Biochemist: How does a binder cover exposed hydrophobic side chains when charged ones sit right beside them? That is the problem on this face of the chemotaxis protein CheW from Cytophagales.

The target sequence is METEVTKQLKSYLSFKLHDELFALEVEKVVEILEVPKITHIPKAPKHMKGVINLRGQVLPLIDTCVKFGLSPIEPDINTCIIVIDLAIADKTIRFGAMVTQVLEVLEKEDGSLQPSPSIETNYNLEFIKGILRCDEDFVIVLNIDKTFSLEEAENMENTKEENTIDHNKFDHEN

The starting design, a 66-residue helical minibinder, is NREFIRKLQKRVIIAKYQIAVRDAIRSFLKNGGDPGDLIKELEKLYEEFVDDLKKHYEYVAKEDNQ

Here is the predicted structure of the unmutated complex.
């Protein structure tokens, strides 16, 4: 039983994928970046844009729109990368999620998160934690830990390791 | 865009700290335990928060030199 002193509040970083409103819990967010130089990886999965260099750390970069079956993001002044820690199995895997635009931090009471529709035809139900109402809009809260399979997570980790060892490769290709 | 991102990043750092503190207090009140352990956890969370802010400021300074 919860009391008013320990009332559960949640904070979300909201963003756009094209014109649709999404959010994820701030606990999953490491930081927010402008789009840096992207190093392309041959034969990468369609949703993987390549890798980026964050303070010497190699991160896989994912086109979040493509991951959800939408058209690719065309980067512009609003385009951002959300650096996310993904918990899958007993691991934490860090990657960059390219999004159309970041918007704000929302603070909501836990009861504000409504169940997602049980309809499988929109988005994979496991990808959605719930729905928030913000004024006239609805915001889809992602269950980020469910958005990648173990195989996809392993591929991201292998990409990081392969490109971390060859750190000077970024400098030469630049 | 850069100034907007910097402001939003600070909001994220602050929000993460606020949630972690609330969760620590909730767990202590719900499950009980030694008050000294709660104090140690809160001190750890504060140190992590300050460290995150320092890293953010160092990053901002680095970008301004580009």
């Amino acid at each position: 039983m919860e009391t008013e002193v320990t009332k559960q509040l949640k904070s979300y970083l909201s963003f756009k994928l094209h014109d649709e409103l999404f959010a994820l819990e701030v606990e999953k967010v490491v930081e927010i970046l402008e789009v840096p130089k992207i190093t392309h990886i041959p034969k990468a999965p369609k949703h993987m844009k390549g890798v980026i260099n964050l303070r010497g750390q190699v991160l896989p970069l994912i086109d979040t729109c493509v991951k959800f079956g939408l058209s690719p993001i065309e980067p512009d002044i609003n385009t951002c990368i959300i650096v996310i820690d993904l918990a899958i199995a007993d691991k934490t895997i860090r990657f960059g999620a390219m999004v159309t635009q970041v918007l704000e931090v929302l603070e909501k009471e836990d009861g504000s998160l409504q169940p997602s529709p049980s309809i499988e035809t929109n988005y994979n139900l496991e990808f959605i934690k719930g729905i928030l109402r913000c004024d006239e809009d609805f915001v889809i809260v992602l269950n980020i830990d469910k958005t990648f399979s173990l195989e996809e997570a392993e591929n991201m980790e292998n990409t990081k390791e392969e490109n971390t060892i060859d750190h000077n490769k970024f400098d030469h290709e630049n | 865009n850069r100034e907007f991102i910097r402001k939003l990043q600070k909001r994220v750092i602050i929000a993460k700290y606020q949630i972690a503190v609330r969760d620590a207090i909730r767990s202590f009140l719900k499950n009980g335990g030694d008050p000294g352990d709660l104090i140690k956890e809160l001190e750890k969370l504060y140190e992590e928060f300050v460290d995150d802010l320092k890293k953010h400021y160092e990053y901002v300074a680095k970008e301004d030199n580009q």

Structural biologist: Every structure and every effect on binding here comes from computation, with nothing measured.

Biochemist: The first candidate is I to H at position 5. In the binder's first helix, I5 lies against the target's I32, E34 and C80. What happens?

Structural biologist: Predicted affinity falls. Histidine keeps only the C80 contact, so a polar ring probably fits this largely hydrophobic patch less well. I5 stays.

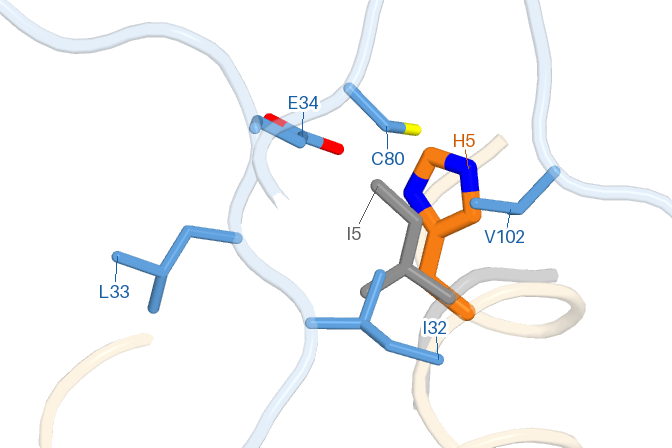
I to H at position 5 near target I32, E34 and C80, with the old side chain gray, the new one orange and target residues blue. Here and below, any dashes link polar atoms that lie close in one sampled model; the text counts only contacts that most of the models share.

Biochemist: What about Y to R at position 59, in the second helix? The tyrosine only grazes target L33 and R55.

Structural biologist: Predicted affinity rises sharply. Arginine forms a salt bridge with target E31, which seems to outweigh lying against the positively charged R55. This becomes the working design, on which further mutations are made.

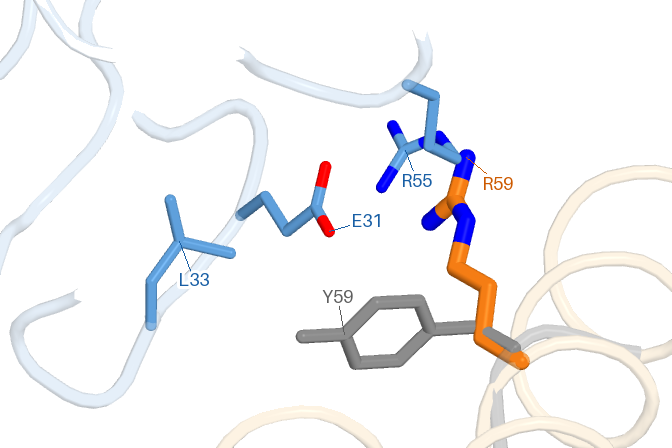
Y to R at position 59, with target E31, L33 and R55.

Biochemist: In the first helix, L8 nestles among target L13, I32, V102 and E104. How does L to N at position 8 fare?

Structural biologist: It lowers predicted affinity. Asparagine hydrogen-bonds to the backbone of target L103 and V105 but loses I32 and E104. Those bonds apparently cannot repay the lost packing and the cost of taking an amide out of water. L8 stays.

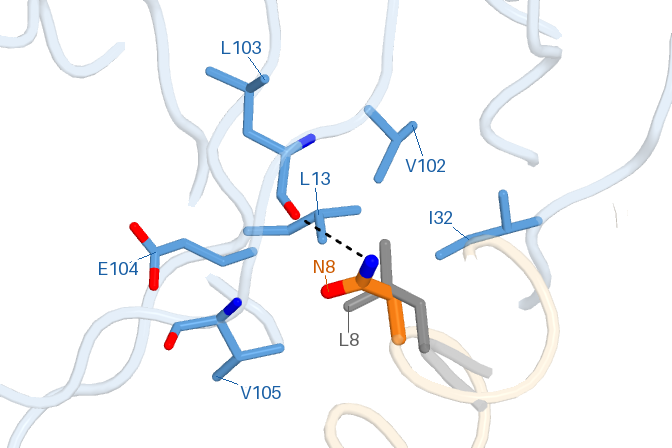
L to N at position 8, with target L13, I32, V102, L103 and V105.

Biochemist: And R to Q at position 59, where arginine pairs with target E31?

Structural biologist: Predicted affinity falls. Neutral glutamine makes no salt bridge and merely brushes target R55, suggesting that a long polar side chain is not enough without the charge. R59 is kept.

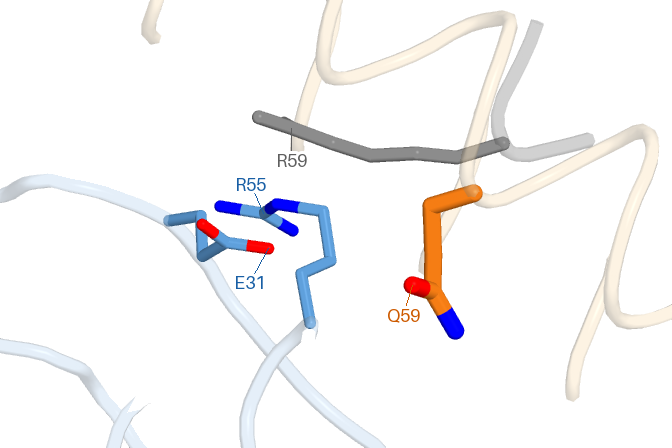
R to Q at position 59, with target E31 and R55.

Biochemist: The binder's terminal N1 has only a glancing contact with target I77. What does N to Q at position 1 do?

Structural biologist: Predicted affinity holds steady. Glutamine skims target I77, N78 and C80, probably too lightly to matter. The working design keeps N1.

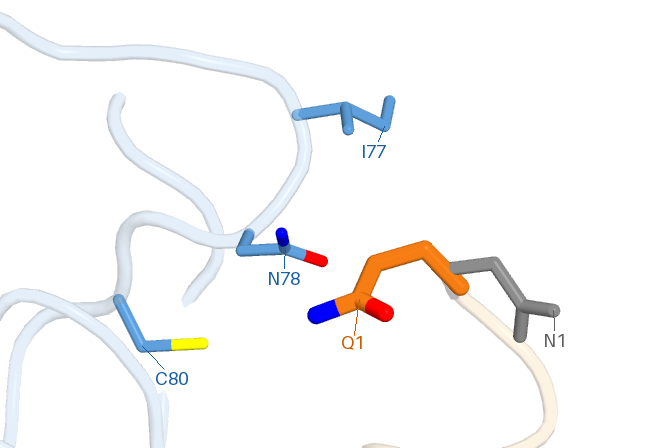
N to Q at position 1, with target I77, N78 and C80.

Biochemist: The next candidate combines R to H at position 2, Q to W at position 9 and R to Y at position 59. R2 pairs with target E34 and R59 with target E31, while Q9 touches E31 and hydrogen-bonds to the target's I32 backbone.

Structural biologist: Predicted affinity falls steeply, so none is kept. H2 still touches E34 and W9 rests against E31 and I32, but Y59 has no lasting contact. Both salt bridges and the hydrogen bond disappear, a plausible cause, though the blame cannot be divided.

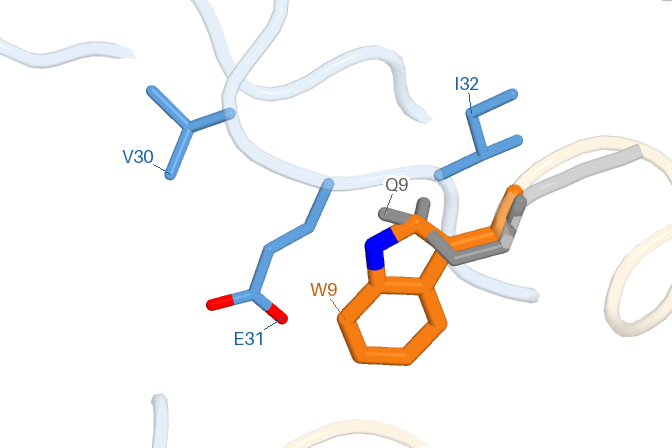
Q to W at position 9, with target V30, E31 and I32.

Biochemist: What of R to D at position 2, F to W at position 4 and R to K at position 59? The arginines pair with the target's glutamates, and F4 covers target V102 and L103.

Structural biologist: There is a large fall in predicted affinity, and the set is dropped. The binder cannot be placed reliably, so contacts offer no explanation. Aspartate might repel target E34, but that is conjecture.

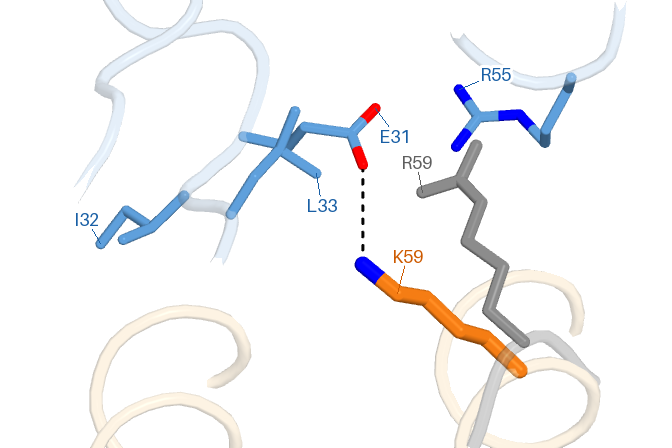
R to K at position 59, with target E31, I32, L33 and R55.

Biochemist: Farther along the first helix, I19 touches target L9 and K10. What follows from I to H at position 19?

Structural biologist: Predicted affinity is about the same. Histidine instead meets target E27 and hydrogen-bonds to it, perhaps an even trade. The working design is unchanged.

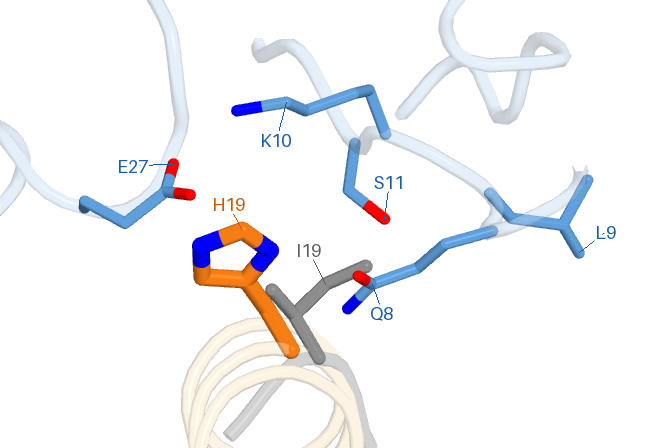
I to H at position 19, with target L9, K10 and E27.

Biochemist: Now take I to T at position 19, R to N at position 22 and R to Y at position 59. I19 and R22 both touch target L9, and R59 pairs with target E31.

Structural biologist: Predicted affinity falls, and none carries forward. T19 shifts to target E27, N22 hardly reaches target Q8, and Y59 grazes target L33 and R55. Losing the E31 salt bridge probably contributes, given the single mutations at position 59, but the other two are not isolated.

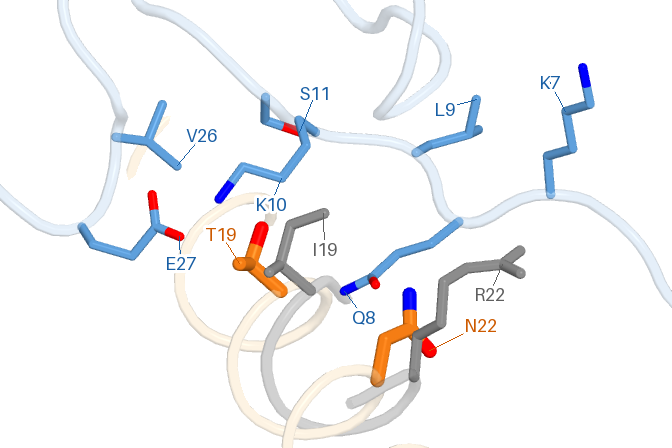
I to T at position 19 and R to N at position 22, with target Q8, L9 and E27.

Biochemist: How about I to L at position 5, R to I at position 11 and I to V at position 19? On the target, I5 contacts I32, E34 and C80, R11 contacts V105, and I19 contacts L9 and K10.

Structural biologist: Predicted affinity falls a long way. On the binder, L5 loses I32, I11 keeps V105, V19 moves to target E27, and R2 loses its salt bridge. Leucine's different branching may fit poorly, but no single cause is established. All three are set aside.

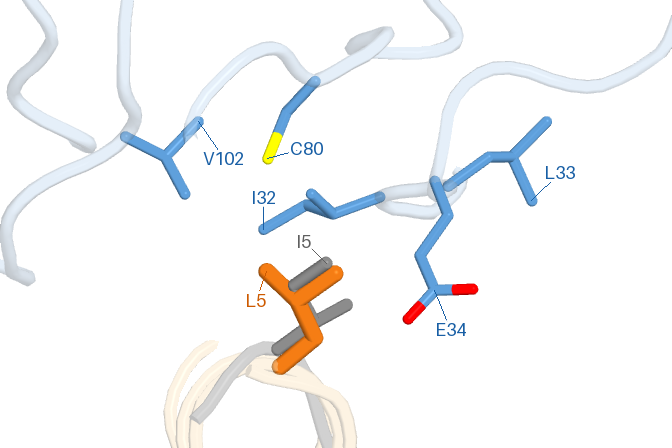
I to L at position 5, with target I32, E34 and C80.

Biochemist: Another candidate has I to V at position 19, D to N at position 23 and R to F at position 26. I19 touches target L9 and K10, D23 sits near target E27, and R26 contacts target T6 and Q8, hydrogen-bonding to the T6 backbone.

Structural biologist: Predicted affinity rises, and all three enter the working design. V19 contacts target L9, S11 and E27, N23 hydrogen-bonds to the L9 backbone, and F26 lies along target T6, K7 and Q8. Removing a negative charge beside E27 plausibly helps, though the credit belongs to the set.

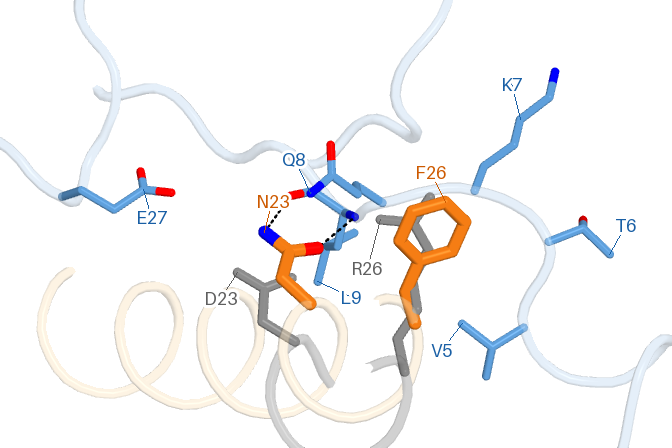
R to F at position 26 and D to N at position 23, with target T6, K7, Q8, L9 and E27.

Biochemist: Binder R22 now touches target L9, hydrogen-bonds to the target's K7 backbone and forms a salt bridge with its E109. What does R to S at position 22 give?

Structural biologist: A rise in predicted affinity, so S22 is adopted. Serine keeps the L9 contact and bonds to that residue's backbone, while binder N23 switches its hydrogen bond to target Q8. A short side chain may cost less to hold in place than a flexible arginine.

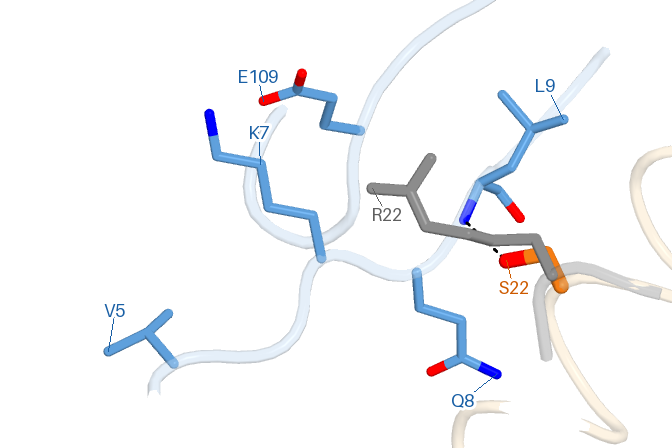
R to S at position 22, with target K7, Q8, L9 and E109.

Biochemist: And R to L at position 2, where arginine has its salt bridge with target E34?

Structural biologist: Predicted affinity hardly moves. Leucine rests against E34, so the salt bridge seems replaceable by packing. R2 remains.

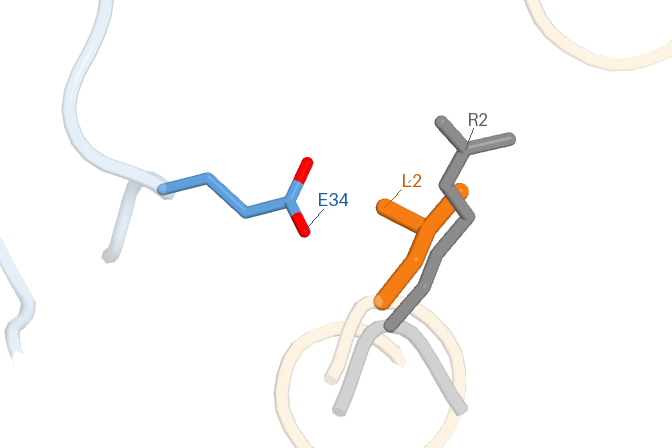
R to L at position 2, with target E34.

Biochemist: In the first helix, Q18 only brushes target L9 and E107. What about Q to D at position 18?

Structural biologist: Predicted affinity stays level. Aspartate sits near the similarly charged E107, but water may screen the repulsion at this edge of the interface. Q18 stays.

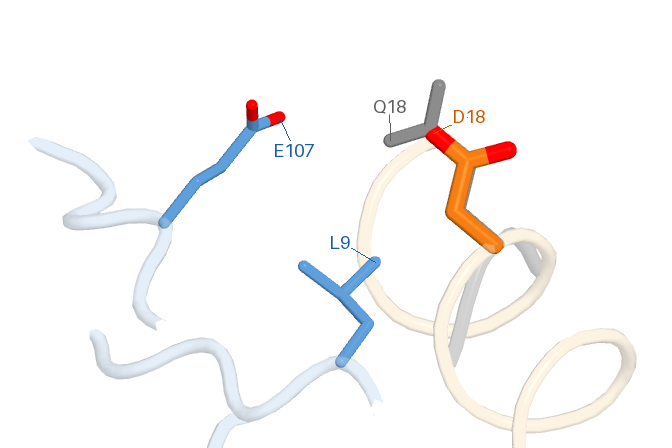
Q to D at position 18, with target L9 and E107.

Biochemist: Consider F to V at position 4, L to M at position 8 and R to Y at position 59. On the target, F4 covers V102 and L103, L8 contacts L13, I32, V102 and E104, and R59 pairs with E31.

Structural biologist: Together they lower predicted affinity. Methionine preserves leucine's contacts, but neither V4 nor Y59 engages the target consistently. Those losses are the likelier cause, and the working design stands.

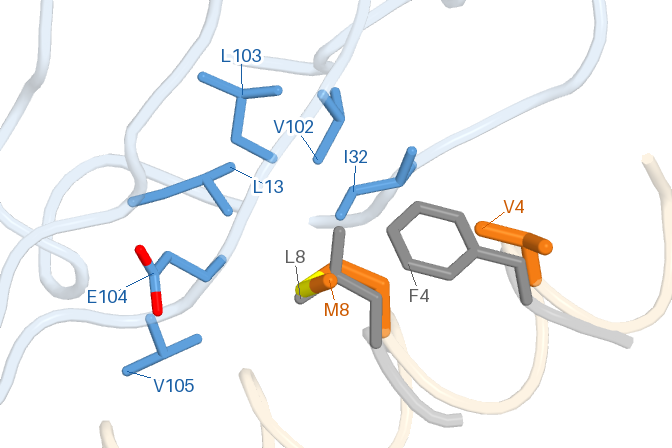
L to M at position 8 and F to V at position 4, with target L13, I32, V102 and L103.

Biochemist: What about L to I at position 8 alone, amid those same target neighbours?

Structural biologist: Predicted affinity is essentially unchanged. Isoleucine keeps target I32 and V102 while losing L13 and E104, so that much hydrophobic contact may suffice. L8 is retained.

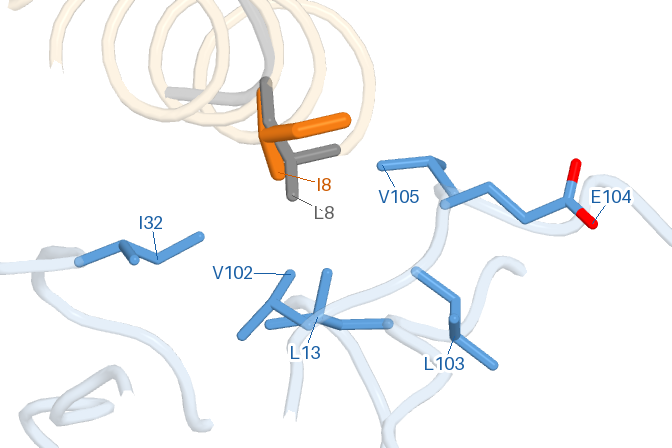
L to I at position 8, with target L13, I32, V102 and E104.

Biochemist: Which design comes out best overall?

Structural biologist: The one carrying V19, S22, N23, F26 and R59. Its predicted affinity is far above the starting design's, and its interface is modelled with confidence.

Its sequence is NREFIRKLQKRVIIAKYQVAVSNAIFSFLKNGGDPGDLIKELEKLYEEFVDDLKKHYERVAKEDNQ

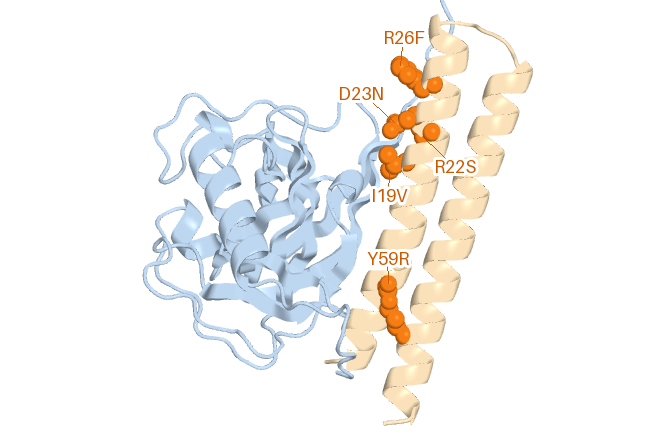
The final complex, with the target pale blue, the binder pale orange and side chains that differ from the start as orange spheres.

Biochemist: So what does this target want from a binder?

Structural biologist: The predictions favor a hydrophobic group of F4, I5 and leucine or isoleucine at position 8, covering the target's patch around I32 and V102. Binder Q9 and K16 hydrogen-bond to the target's backbone, though neither is tested alone. The clearest preference is arginine at position 59, pairing with target E31.

Near target Q8, L9 and E27, they favor a small hydrogen-bonding serine at position 22, along with the combination of valine at 19, neutral asparagine at 23 and aromatic phenylalanine at 26. Binder positions 1, 2 and 18 tolerate the single mutations tried. The predictions argue against polar replacements at 5 or 8, and against glutamine or tyrosine at 59.